# Fitting a minibinder to a DUF1871 family protein

A phenylalanine projected from one helix of the target, a DUF1871 family protein from Pseudomonadota, offering an aromatic surface in a site otherwise rich in acidic side chains.

Target sequence: MTTPQVEAVARVLAEWNPLGDAAKKVTDLDGYRVEAADIVFGLKIRGDSVSLEKHVMDVLNQAFELKLDPQSCAGPAKKIAAVLAEKD

Starting minibinder, 94 residues: SALERNMILYLEADEDGNEIYELRVRIEPTGEANGITTYTFEFEDEDGEEKTVTIRMTRDEFIEAREELMENATSPGDIEAILEDRAEELAAAQ

Co-folded model of the target and the binder:
């Protein structure tokens, strides 16, 4: 079920922690594993139609009704790209 | 608000591959006990009718359900069928 790619992306999301203190209120957060899985699997469908920072933004804003912009997601997206290339 | 675990499904492109439909599935987790959370999935079918499915599952089962939807759903009818089959399967196992 959970792949090395999903685990690596989850660590990037957890380090970034876009929910901040609100993360304590998400009882099933599990280190952002759900959102990491969405990012990895959603890339297979969206592919070239979306930049990675927009994809990351879309997944998190949709999941938690956040107001992230692409600039705030650029750093984490770069790290995600690196770990996905490494785990390929 | 911050408790929702929503997802977007990128459903079938048309035969020409020009467009992927985006369908939002609202998912509200409520009441966690013993590692099991109640998830209510809400989405519109092709006729615009609101559909809901409520499933009690572990977080691993929830991730599995999301993956199955992303891989296998091609329409809102598929979404309902997949979720209801999982709801029956999990209820029978409990």
């Amino acid at each position: 079920m959970t792949t090395p790619q999903v685990e690596a992306v989850a660590r990037v999301l957890a380090e970034w922690n876009p929910l901040g203190d609100a993360a304590k209120k998400v009882t099933d957060l599990d280190g952002y594993r759900v959102e990491a899985a969405d990012i990895v699997f959603g890339l297979k469908i969206r592919g070239d139609s979306v930049s990675l920072e927009k994809h990351v933004m879309d997944v998190l804003n949709q999941a938690f009704e956040l107001k992230l912009d692409p600039q705030s997601c650029a750093g984490p997206a770069k790290k995600i790209a690196a770990v996905l290339a490494e785990k390929d | 608000s911050a408790l929702e675990r929503n997802m977007i499904l990128y459903l079938e492109a048309d035969e020409d591959g020009n467009e992927i439909y985006e369908l939002r599935v609202r998912i509200e987790p409520t009441g966690e006990a013993n590692g099991i959370t109640t998830y209510t999935f809400e989405f519109e079918d092709e006729d615009g009718e609101e559909k809901t499915v409520t499933i009690r599952m572990t977080r691993d089962e929830f991730i599995e359900a999301r993956e199955e939807l992303m891989e296998n759903a091609t329409s809102p009818g598929d979404i309902e069928a997949i979720l209801e089959d999982r709801a029956e399967e999990l209820a029978a196992a409990q």

Nothing was measured in a laboratory: both the structures and the effects of the edits were computed.

The binder's first helix lay against that phenylalanine, target Phe41, and nearby Val34 and Asp38. Its first strand ran from the target's Asp28 loop past Gln62 to Ile45. Each variant was made from, and compared with, the best design so far, called the template.

## The sheet and its adjoining loops

E50T replaced a glutamate on the binder's fourth strand that had no lasting contact with the target. Predicted binding was essentially unchanged, and the edit was not kept. Threonine made no steady contact either, probably because the position lay too far from the interface.

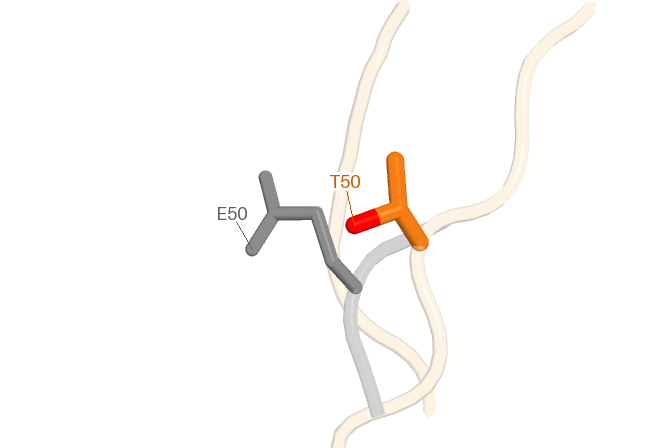
E50T, with the old side chain gray and the new one orange; target residues, blue in other close-ups, are too distant to appear. Dashes in these pictures mark polar contacts in a single prediction; the discussion ignores those that don't recur across predictions.

Y10E changed the first-strand tyrosine that rested against target Ile45 and Arg46 and hydrogen-bonded to the latter. The edit was predicted to weaken binding, and the variant could not be placed reliably on the target. Glutamate might pair with arginine, but it probably could not replace a ring covering nonpolar surface.

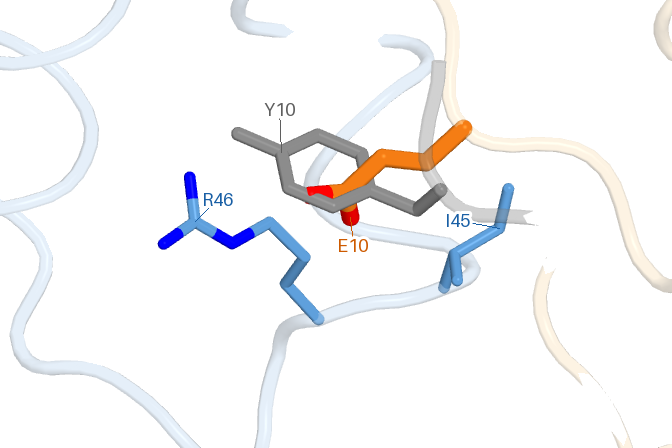
Y10E beside target Ile45 and Arg46.

On the same strand, I8Q replaced an isoleucine lying against target Gln62. Predicted binding was weaker, with no dependable arrangement of the complex. Side chains branched at the beta carbon favor strands, so the flexible glutamine may have supported this one less well.

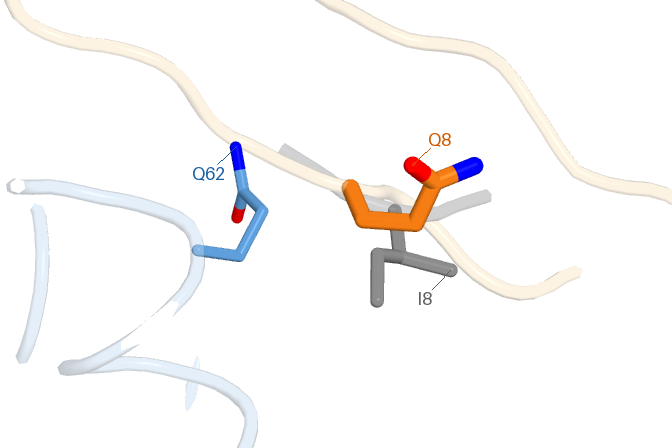
I8Q beside target Gln62.

A2E/R5P/E64D altered three binder residues. Loop residue Ala2 had no steady contact, and helical Glu64 only grazed target Met1. Arg5, on the first strand, formed salt bridges with target Asp28 and Glu35, hydrogen-bonded to the Asp28 backbone and touched Val34. The combination was predicted to destabilize the complex severely, and its contacts could not be determined. Proline lacks both arginine's charge and a backbone amide hydrogen, making R5P a plausible cause, although this variant did not isolate it.

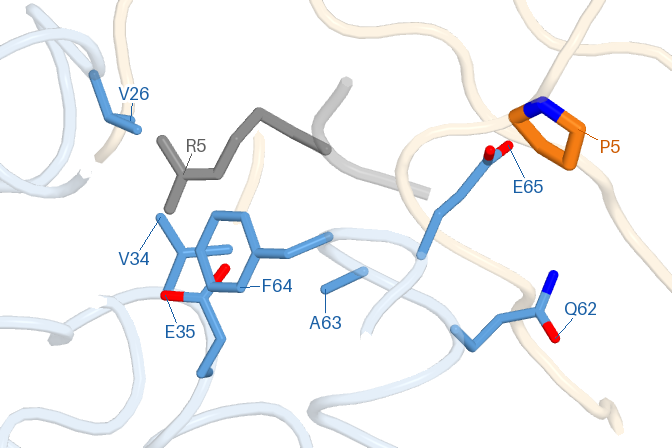
R5P, with the variant overlaid on the earlier pose, near target Val34, Glu35 and Phe64.

R26D reversed the charge of a second-strand arginine that just reached target Glu65. It was predicted to be tolerated, and the template stayed the same. The aspartate brushed target Gln62, while binder Glu32 came near the similarly charged target Asp28. Binder Arg5 lost its salt bridge to Asp28, and binder Asp60 and Ile63 lost contact with target Arg33, apparently at little cost.

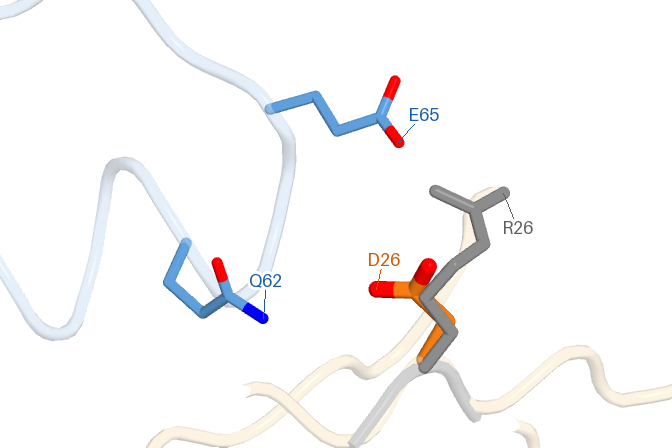
R26D near target Gln62 and Glu65.

E32D shortened a binder loop glutamate that lightly touched target Thr27. The edit was predicted to be damaging. No trustworthy placement emerged, and so faint an original contact did not explain the loss.

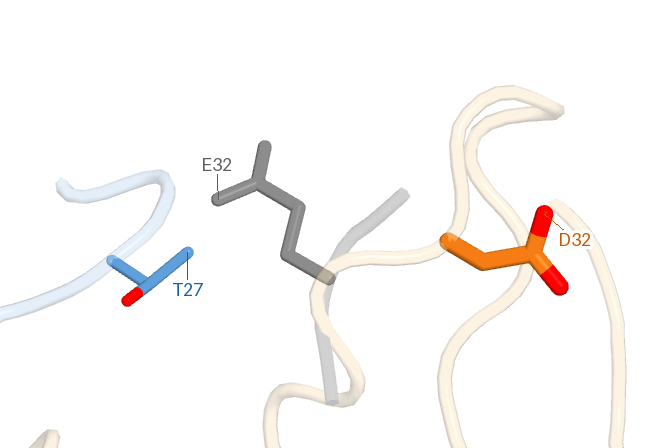
E32D near target Thr27.

R5E reversed the charge of the binder arginine that bridged target Asp28 and Glu35. Predicted binding was far weaker, and the binder's position became uncertain. A carboxylate would probably be repelled by both acids. This single edit showed the position's sensitivity without the complication of proline.

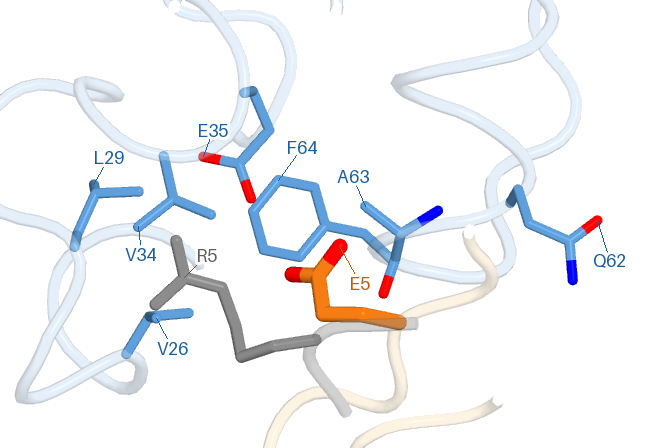
R5E, with the variant overlaid on the earlier pose, near target Val34, Glu35 and Phe64.

R24Q neutralized a second-strand arginine that lay against target Gln62 and paired with Glu65. Predicted binding held steady, and the starting design remained the template. Glutamine kept the Gln62 contact but not the salt bridge, and binder Asp60 lost its bridge to target Arg33. Both pairs seemed dispensable, as solvent-exposed ion pairs often are.

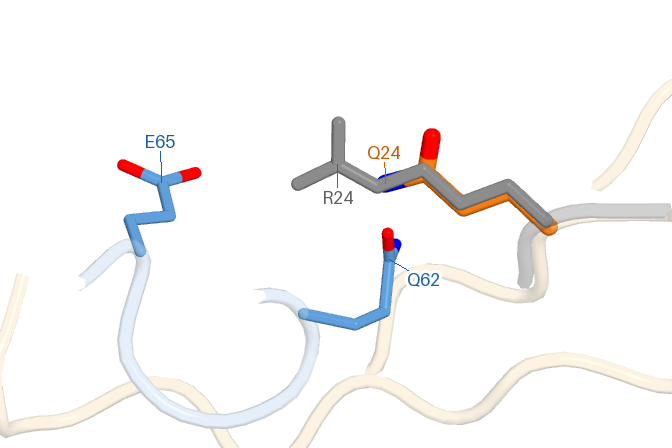
R24Q beside target Gln62 and Glu65.

## Around the target's acidic loop and helix

A2S/I8T/R59S changed binder Ala2, which had no steady partner, Ile8, which met target Gln62, and Arg59 in the first helix. That arginine lay across target Asp28 and Asp30, hydrogen-bonding to the backbone of the first and pairing with the charge of the second. Together the edits were predicted to strengthen binding, and this variant became the template.

Binder Ser2 now skimmed target Lys25 and Thr27, Thr8 lightly touched target Gln62, and Ser59 hydrogen-bonded to target Asp30. Binder Tyr39 also settled against target Asp28. The smaller serine at position 59 may have let the acidic loop sit closer while threonine preserved beta branching, but no single edit could be credited.

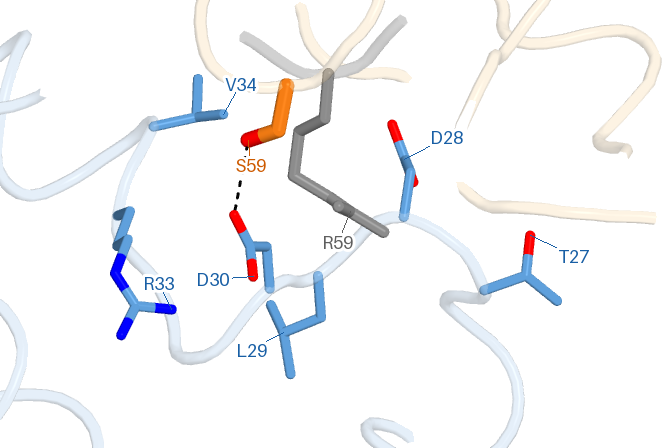
R59S beside target Asp28, Asp30 and Arg33.

S2Q lengthened the binder serine that skimmed target Lys25 and Thr27. It was predicted to be neutral and was not retained. Glutamine hydrogen-bonded to Thr27, perhaps gaining little over the bonds both groups could make with water.

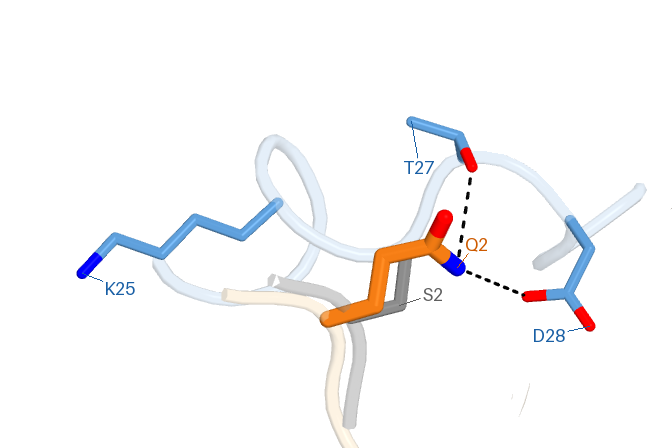
S2Q near target Lys25, Thr27 and Asp28.

L3S replaced a binder loop leucine nestled against target Val26 and Phe64. The edit was predicted to be tolerated, leaving the template in place. Serine only grazed Val26 and Thr27, and binder Tyr39 no longer leaned on target Asp28. These contacts apparently contributed little.

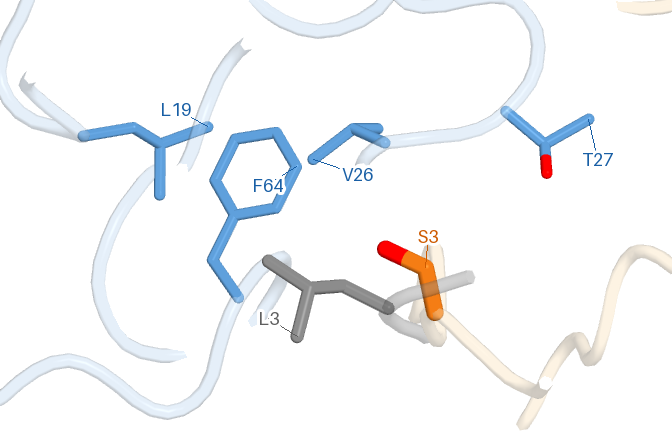
L3S near target Val26, Thr27 and Phe64.

In the binder's first helix, E67R reversed the charge of a glutamate resting on target Phe41. Predicted binding stayed about the same, so glutamate was kept. Arginine also rested on the ring, joined by binder Ile63. The contact probably used the methylene groups common to glutamate and arginine, whatever the charge at the tip.

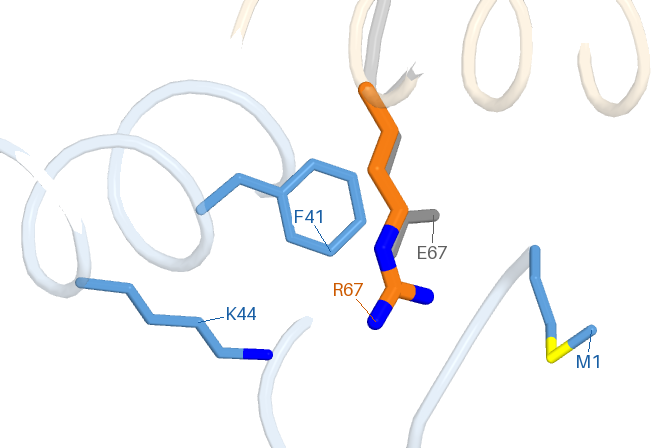
E67R beside target Phe41 and Lys44.

R5M/P29T/I63W touched three parts of the binder. Arg5 bridged target Asp28 and Glu35 and lay against Val34 and Phe64, loop residue Pro29 brushed target Asp28, and helical Ile63 met target Arg33, Val34 and Ala37. The set was predicted to be highly damaging, and no reliable complex was obtained. Loss of the arginine would fit both earlier substitutions at position 5, but the bulky tryptophan or the altered loop could also have contributed.

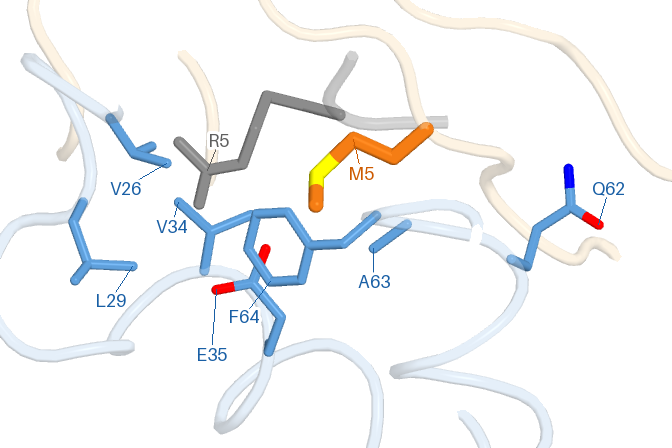
R5M, with the variant overlaid on the earlier pose, near target Val34, Glu35 and Phe64.

E4D shortened a binder loop glutamate that sat near another negative charge, target Glu65. The edit was predicted to stabilize the complex and entered the template. Aspartate remained close to Glu65, but binder Arg26 gained a salt bridge to that target residue. The shorter side chain may have made room for this pairing.

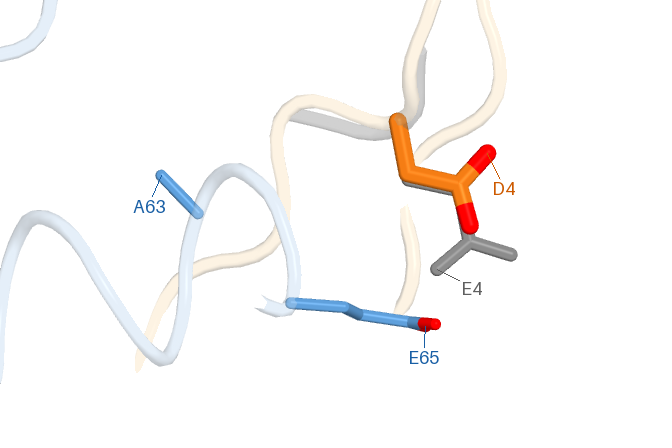
E4D near target Ala63 and Glu65.

## The binder's first helix and third strand

R66Y replaced a helical arginine that touched target Val34 and formed a salt bridge with Asp38. Predicted binding was much stronger, and the variant became the template. Tyrosine hydrogen-bonded to Asp38 and set its ring against target Phe41, probably covering that nonpolar surface better.

Contacts shifted elsewhere too. Binder Met7 met target Val34, while binder Arg5 left Val34 to press against target Glu35 and Ala63. Binder Leu3 left target Phe64, and binder Asp4 drew away from target Glu65. Some of the benefit may therefore have come from a reseating of the whole binder.

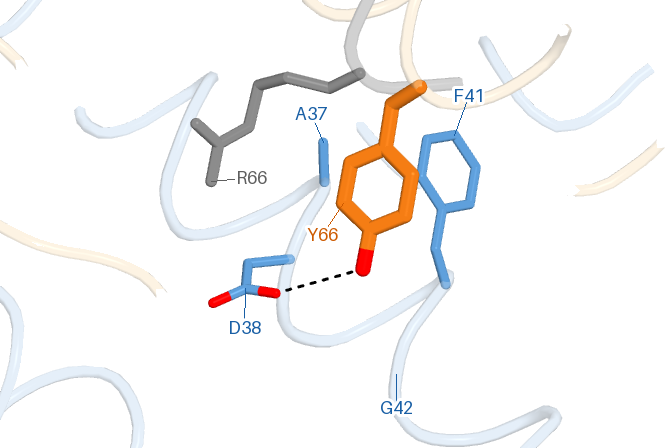
R66Y, with the old binder overlaid on the new pose, beside target Asp38 and Phe41.

T37S removed a methyl group from a third-strand threonine that both touched and hydrogen-bonded to target Asp28. Predicted binding hardly changed, and threonine stayed. Serine kept the hydrogen bond, which may have sufficed. Binder Tyr66 lost its bond to target Asp38, suggesting that its ring mattered more than its hydroxyl.

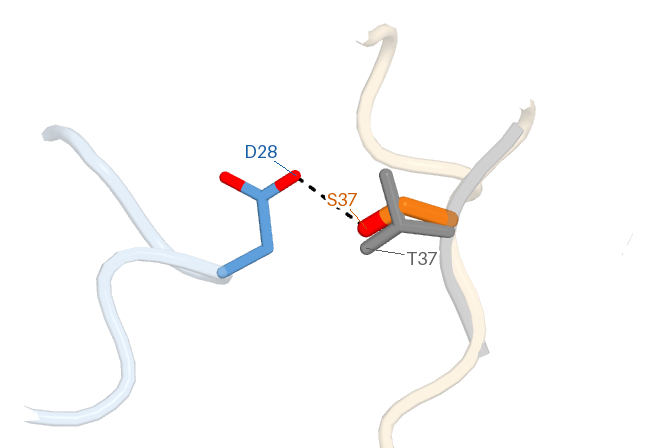
T37S beside target Asp28.

I63M replaced the helical isoleucine that now lay against target Ala37 and Phe41. It was predicted to destabilize the complex and was not adopted. Methionine kept both contacts and reached target Val6, while binder Tyr66 lost its hydrogen bond to target Asp38. Since that loss had been tolerated with T37S, a likelier cause was a poorer fit of the longer, more flexible side chain.

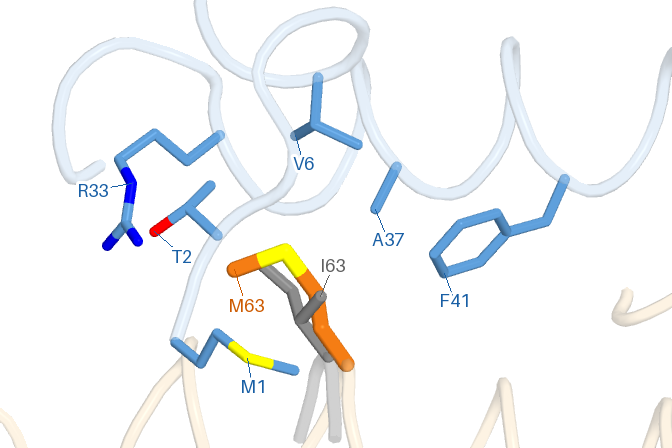
I63M near target Val6, Ala37 and Phe41.

## The interface as a whole

The best design carried A2S/E4D/I8T/R59S/R66Y, and its predicted binding was far stronger than that of the starting design.

Final sequence: SSLDRNMTLYLEADEDGNEIYELRVRIEPTGEANGITTYTFEFEDEDGEEKTVTIRMTSDEFIEAYEELMENATSPGDIEAILEDRAEELAAAQ

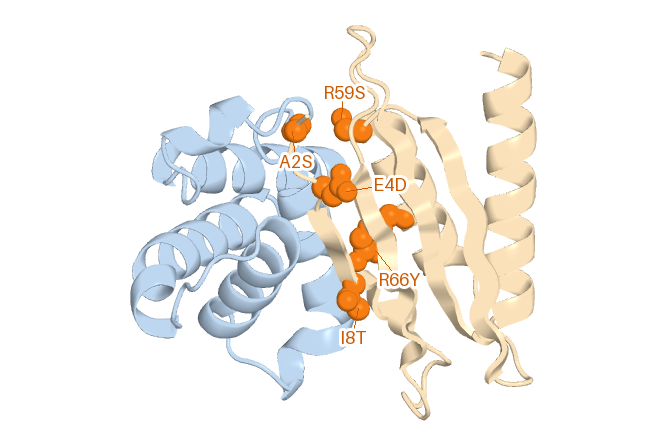
The final complex, with the target pale blue, the binder pale orange and side chains that differ from the start as orange spheres.

The predictions favored a binder with two anchors: arginine at position 5, bridging target Asp28 and Glu35, and tyrosine at position 66, against target Phe41 and Asp38. Binder Ile63, Glu67 and Met70 completed the cover of Phe41, with isoleucine preferred to methionine at 63 and either charge accepted at 67.

Along the binder's first strand, they favored tyrosine at 10, over target Ile45 and Arg46, and apparently a beta-branched residue at 8, beside target Gln62. Small hydroxyl side chains at binder positions 37 and 59 suited the target's acidic loop, although Ser59 was introduced only in combination. In the binder's loops, aspartate was preferred at 4 and glutamate at 32.

The changes to avoid were replacing binder Arg5, trading the Tyr10 ring for an acid, and putting longer, flexible side chains at 8 or 63. Several peripheral salt bridges and hydrogen bonds, by contrast, came and went with little effect on predicted binding.